The target is an SCP2 domain-containing protein from Aeribacillus.

Target sequence: MFDFLLEKANDHHFLKPLFPARPMFIAFEFGQSIYCYQLDLEGLRRVDGNIESIDVKIIGNEEQMEELITGQLKLQQLMKLKAVKVEGRFRDILRLESVLSLLA

Starting minibinder: SREGRRRIREGVKAIDRLVDQAIAKGRTSVPNADIERAARRYRVKLEVLQNVAELLMRIKLRGDTGVYGAFWMIIEDMLEEADDETISALLPN

Here is the predicted structure of the unmutated complex.
């Protein structure tokens, strides 16, 4: 699931204008699992869960995460349906949504 | 510097217009020669403007106005928040 996300985000150089100058930390939480990532000018990579702060956290179930990551539904749509819960600053959430939507 | 930030903003605006023009002509990409001229005129690294052109082309061909608004918010935030070293990395020599 998430290996696909890493591969696409890092292979698509046209996404670089959306990458933040300061590291942005992202958590995807579903079931009993938490998957953490760092996005910065070098791209997207998985990081260990010992992160002092998370900029954007997305909470849902496995099906909802797959729909989001594969681009079947946009993050904004999942939030409107109350299928996922998103925590973070509006600007960080919007950046993440833009990156994810362009990977589909 | 303030000047470098202004050059990047104006270069990105120029690319935005070139994308609109390319779409109006039925193209799916901005001609590289046009991007090269913008990079020289505004003194912004060519690869930076090439990435912006491809990104904006994809956004606009999909008709995704929300992502387009996000794009400009992100550019302005980067120009405001990034340090001079980061800005300088987007500019030629």

All the structures and binding effects described here come from computation, and none has been measured.

The first candidate carries M73E in helix 4 of the binder, where Met73 lies against the target's Arg91 and Leu94. The replacement is predicted to impair binding, and no reliable bound arrangement emerges. Glutamate could in principle pair with Arg91, but it probably makes a poor substitute for methionine's nonpolar chain next to Leu94. The starting design remains the current lead.

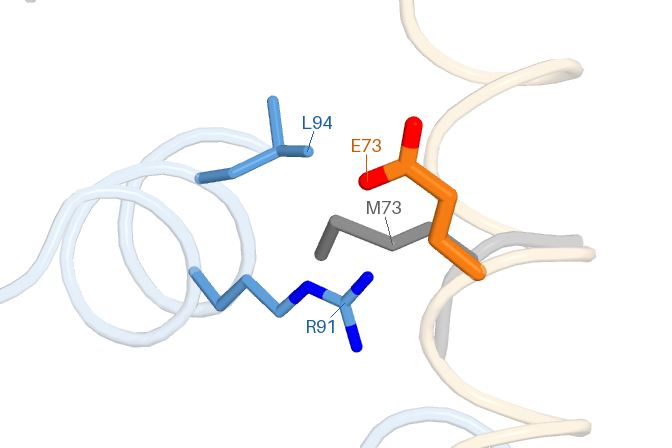
M73E beside target Arg91 and Leu94, with the old side chain in gray, the new one in orange and target residues in blue. Throughout, dashed lines are the polar contacts of just the one model drawn; a bond that most other predictions lack is treated as absent in the text.

L55F/R58K changes helix 3, where Leu55 sits against target Phe14, Pro17 and Leu18, and Arg58 also leans on Phe14. The calculation strongly disfavors the pair and cannot place the binder with confidence. A phenyl ring may crowd the space that leucine fills, or lysine may cover Phe14 less well than arginine, but the two effects cannot be separated here.

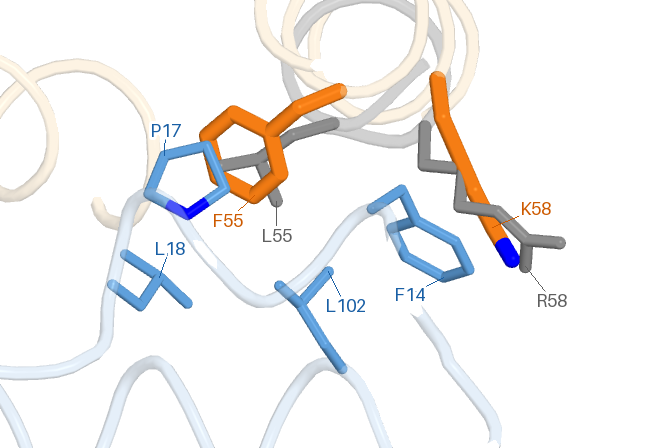
L55F/R58K with target Phe14, Pro17, Leu18 and Leu102.

In helix 4, I74V shortens an isoleucine that touches target Leu18 and Arg95. The modelled interface deteriorates, leaving the binder's position uncertain. Valine keeps the branch next to the backbone but has one carbon fewer, so it may fall short of the target surface.

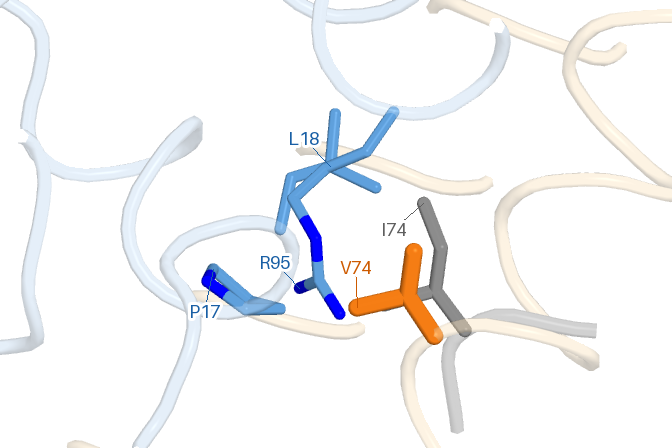
I74V with target Pro17, Leu18 and Arg95.

I74L takes the same isoleucine, with its contacts to target Leu18 and Arg95, and moves the branch outward. This is predicted to improve binding, and the candidate becomes the current lead. Leu74 rests on Arg95 but no longer on Leu18, and binder Met73 loses its contact with target Arg91, so the contacts alone do not explain the gain. Leucine may help by keeping the bulk that valine lacks while suiting a helix better than isoleucine.

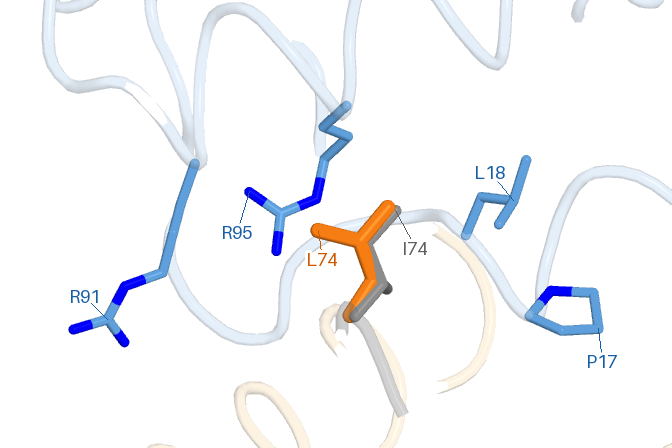
I74L with target Pro17, Leu18, Arg91 and Arg95.

With Leu74 carried forward, A70L enlarges a helix 4 alanine that meets target Leu94. The replacement is predicted to be very damaging, and it gives no dependable model of the complex. The helix probably passes so close to the target here that a methyl group fits and a leucine pushes the surfaces apart.

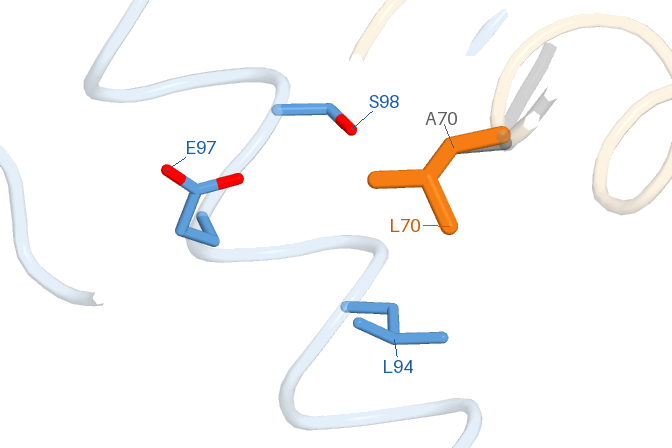
A70L with target Leu94, Glu97 and Ser98.

N51Y puts an aromatic ring into helix 3. In the current lead, Asn51 hydrogen bonds to the backbone of target His13 and nestles against His13, Phe14 and Pro17. Predicted binding falls sharply, with no trustworthy placement of the binder. Tyrosine is likely too large for this spot, and its hydroxyl lies too far out to stand in for the asparagine amide.

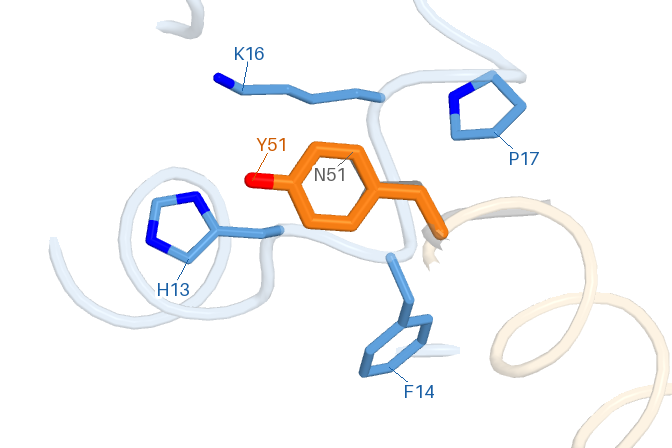
N51Y with target His13, Phe14, Lys16 and Pro17.

One turn along helix 3, E54R reverses the charge of a glutamate that lies against target Phe14. The calculation disfavors it. Arg54 still touches Phe14, binder Arg58 gains packing and a backbone hydrogen bond with target Leu102, and binder Leu74 reaches Leu18, while binder Asn51 loses Pro17. That loss, or the extra positive charge near Arg58, may outweigh the additions. New contacts do not necessarily add up to a better interface.

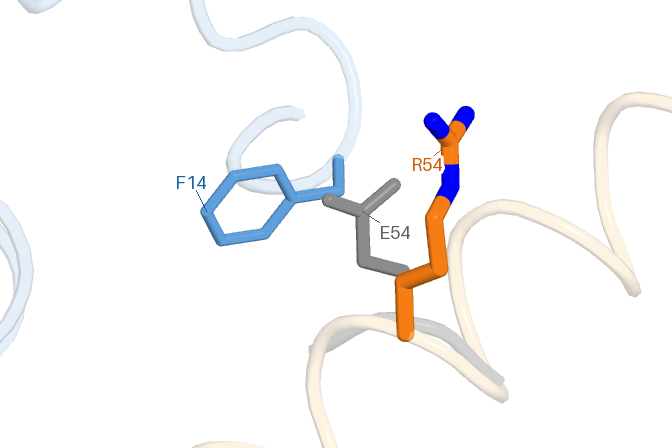
E54R with target Phe14.

N51S tries a smaller polar residue in place of the asparagine that bonds to the target's His13 backbone and touches Phe14 and Pro17. It is predicted to impair binding, though less severely than tyrosine. Ser51 only grazes His13 and Phe14, while binder Met73 regains target Arg91. Serine seems to be accommodated but too short to supply asparagine's hydrogen bond and packing.

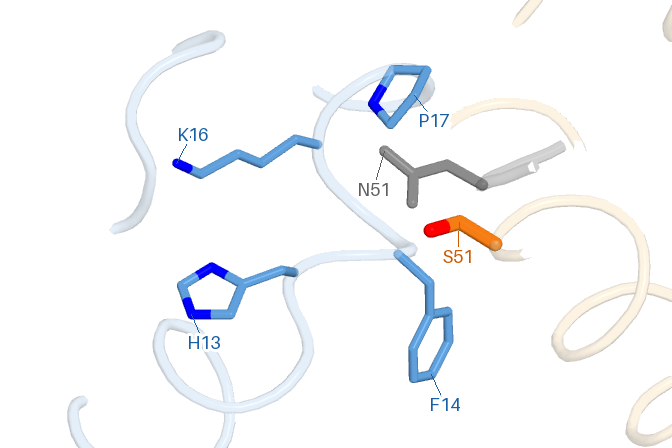
N51S with target His13, Phe14, Lys16 and Pro17.

Next door in helix 3, V52Y replaces a valine resting on target Pro17. The change is predicted to be tolerated, with about the same result as the current lead, and is not carried forward. Tyr52 also rests on Pro17, and binder Asp64 picks up a hydrogen bond to target Ser101. There appears to be room for a ring here, but little use for its extra surface.

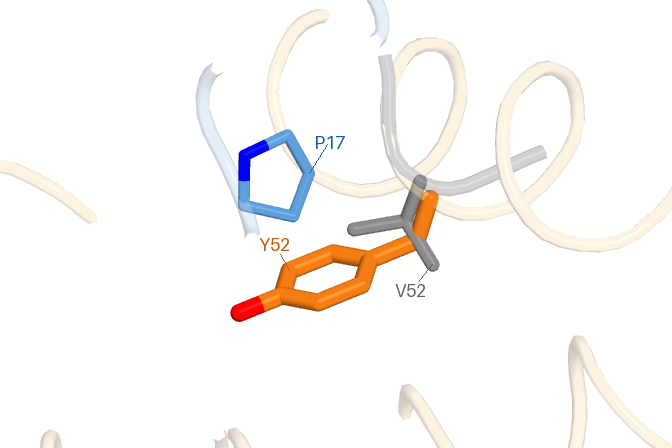
V52Y with target Pro17.

R58L/A70Y alters both contact helices, replacing the arginine on target Phe14 and the alanine on target Leu94. The modelled interface deteriorates badly, and no convincing complex forms. Crowding at position 70 would agree with the A70L result, although the loss of Arg58 may also contribute.

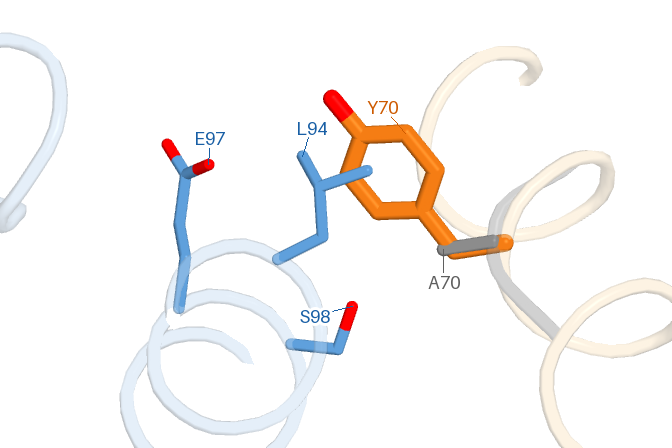
The A70Y replacement with target Leu94, Glu97 and Ser98.

D77E lengthens an acidic side chain in helix 4, where Asp77 touches target Arg91 and forms a salt bridge with it. Predicted binding is essentially unchanged, so the current lead keeps aspartate. Glu77 still lies against Arg91, but its salt bridge goes to target Arg95 and it comes near the like-charged target Asp92. This looks like an exchange of one arginine partner for another, with any benefit perhaps offset by repulsion.

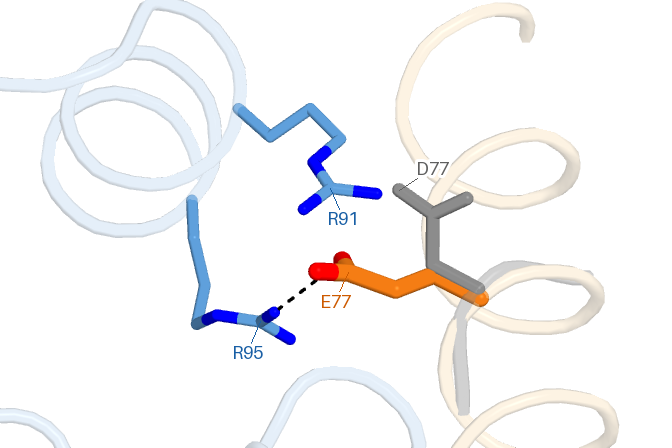
D77E with target Arg91 and Arg95.

F71L removes a helix 4 ring that only brushes target Pro17 and Leu18. The replacement is predicted to be damaging. Leu71 retains just a light contact with Leu18. Such a small difference in contacts hardly explains the result, and the phenylalanine may also support the binder's own helix packing.

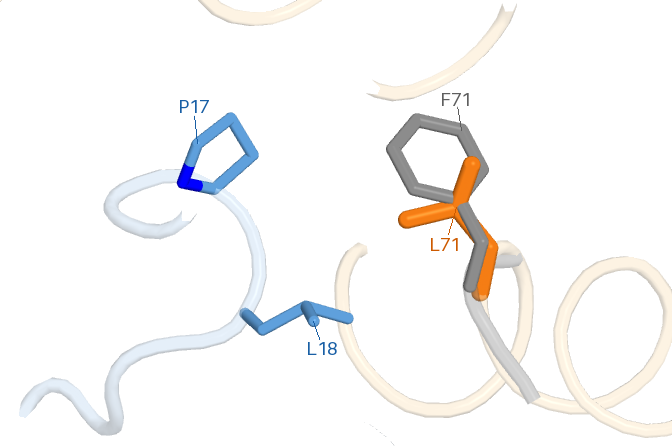
F71L with target Pro17 and Leu18.

N51V puts a nonpolar, branched residue where asparagine meets target His13, Phe14 and Pro17. It is heavily disfavored by the calculation, which finds no secure position for the binder. Valine's side chain cannot hydrogen bond to the His13 backbone, and its branch may fit awkwardly. Together with tyrosine and serine, it suggests that this site depends on both the shape and the polarity of asparagine.

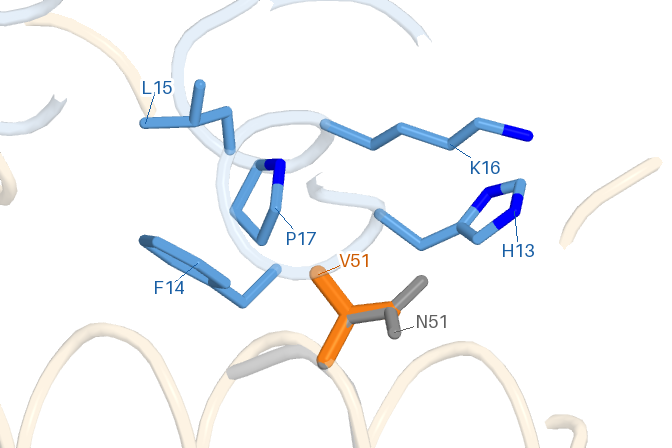
N51V laid onto the earlier design's pose, with target His13, Phe14, Leu15, Lys16 and Pro17.

R58M swaps the helix 3 arginine on target Phe14 for a flexible, uncharged chain. This candidate is predicted to impair binding. Met58 keeps the Phe14 contact and adds one with target Leu102, so lost packing is not an obvious cause. Arginine's charged head may matter, perhaps by interacting with the aromatic ring or with binder Glu54 a turn away.

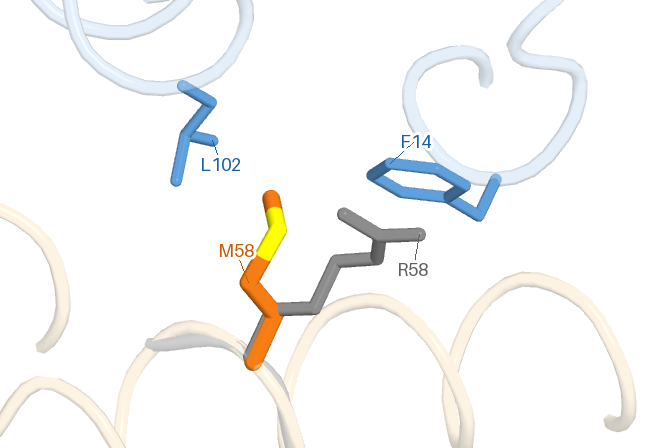
R58M with target Phe14 and Leu102.

M73Y/D83S combines a helix 4 replacement with one in a loop. In the current lead Met73 touches target Leu94, and Asp83 has no consistent contact with the target. The pair is predicted to be advantageous and joins Leu74 in the current lead. Tyr73 spreads across target Phe90, Arg91 and Leu94, while Ser83 likewise finds no lasting partner. A broad ring plausibly suits the largely nonpolar patch where glutamate fared poorly, but neither replacement is tested alone, so the credit belongs to the pair.

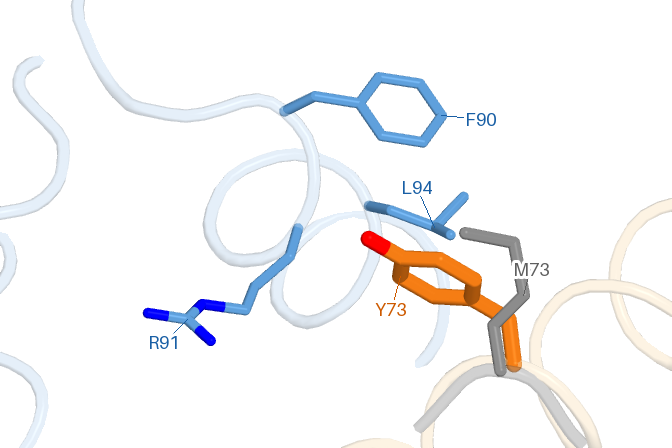
The M73Y replacement with target Phe90, Arg91 and Leu94.

On that background, I75Y enlarges a helix 4 isoleucine that scarcely reaches target Pro17. The modelled interface improves greatly, making this candidate the current lead. Tyr75 settles against Pro17, and binder Met78 now meets target Ala21, although binder Val67 loses contact with target Leu102 and Tyr73 with Phe90. Aromatic rings often stack well on proline, and the longer side chain probably closes a gap, with a small shift of the helix accounting for the other changes.

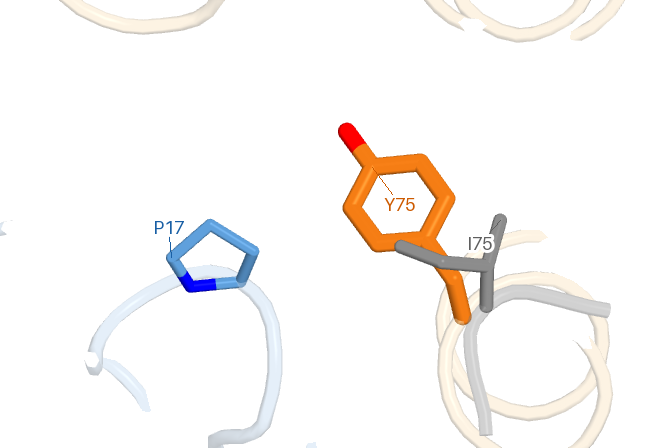
I75Y with target Pro17.

The best design of the series carries M73Y/I74L/I75Y/D83S. It has a confidently modelled interface and is predicted to bind far better than the start.

Final sequence: SREGRRRIREGVKAIDRLVDQAIAKGRTSVPNADIERAARRYRVKLEVLQNVAELLMRIKLRGDTGVYGAFWYLYEDMLEEASDETISALLPN

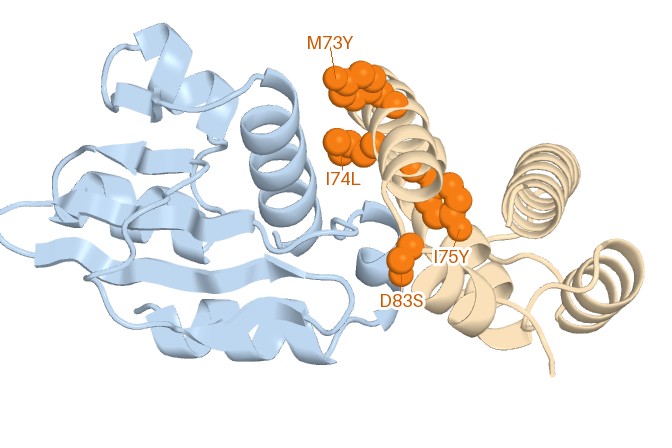
The whole final complex, with the target in pale blue, the binder in pale orange and the side chains that differ from the start as orange spheres.

Against this target, the predictions favor a binder whose helix 3 covers the patch formed by target Phe14, Pro17 and Leu18. Binder Leu55 lies at its center, flanked by Asn51, Glu54 and Arg58, and each of those flanking residues is preferred over the single replacements tried. Position 52 accepts valine or tyrosine against Pro17. Farther along, binder Ile59 meets target Leu102 and Arg62 hydrogen bonds to the backbone of target Ser101, although neither position is varied.

On helix 4, the calculation favors a small residue at 70 against target Leu94, leucine at 74 against Arg95, and aromatic rings around them: binder Phe71 on target Leu18, Tyr73 (introduced together with Ser83) on Arg91 and Leu94, and above all Tyr75 on Pro17. Binder Met78 extends the packing to target Ala21. Acidic side chains complement the target's arginines, with binder Asp77 bridging to Arg91 and Arg95 and binder Glu81 to Arg22 and Arg91. Glutamate serves about equally well at 77 where it is tried.

The predictions argue against bulk at 70, a negative charge at 73, smaller side chains at 71 or 74, reversing the charge at 54, removing it at 58, and giving up the asparagine at 51. Added size is favored where it appears to close a gap, as at 75, and disfavored where the fit already seems close.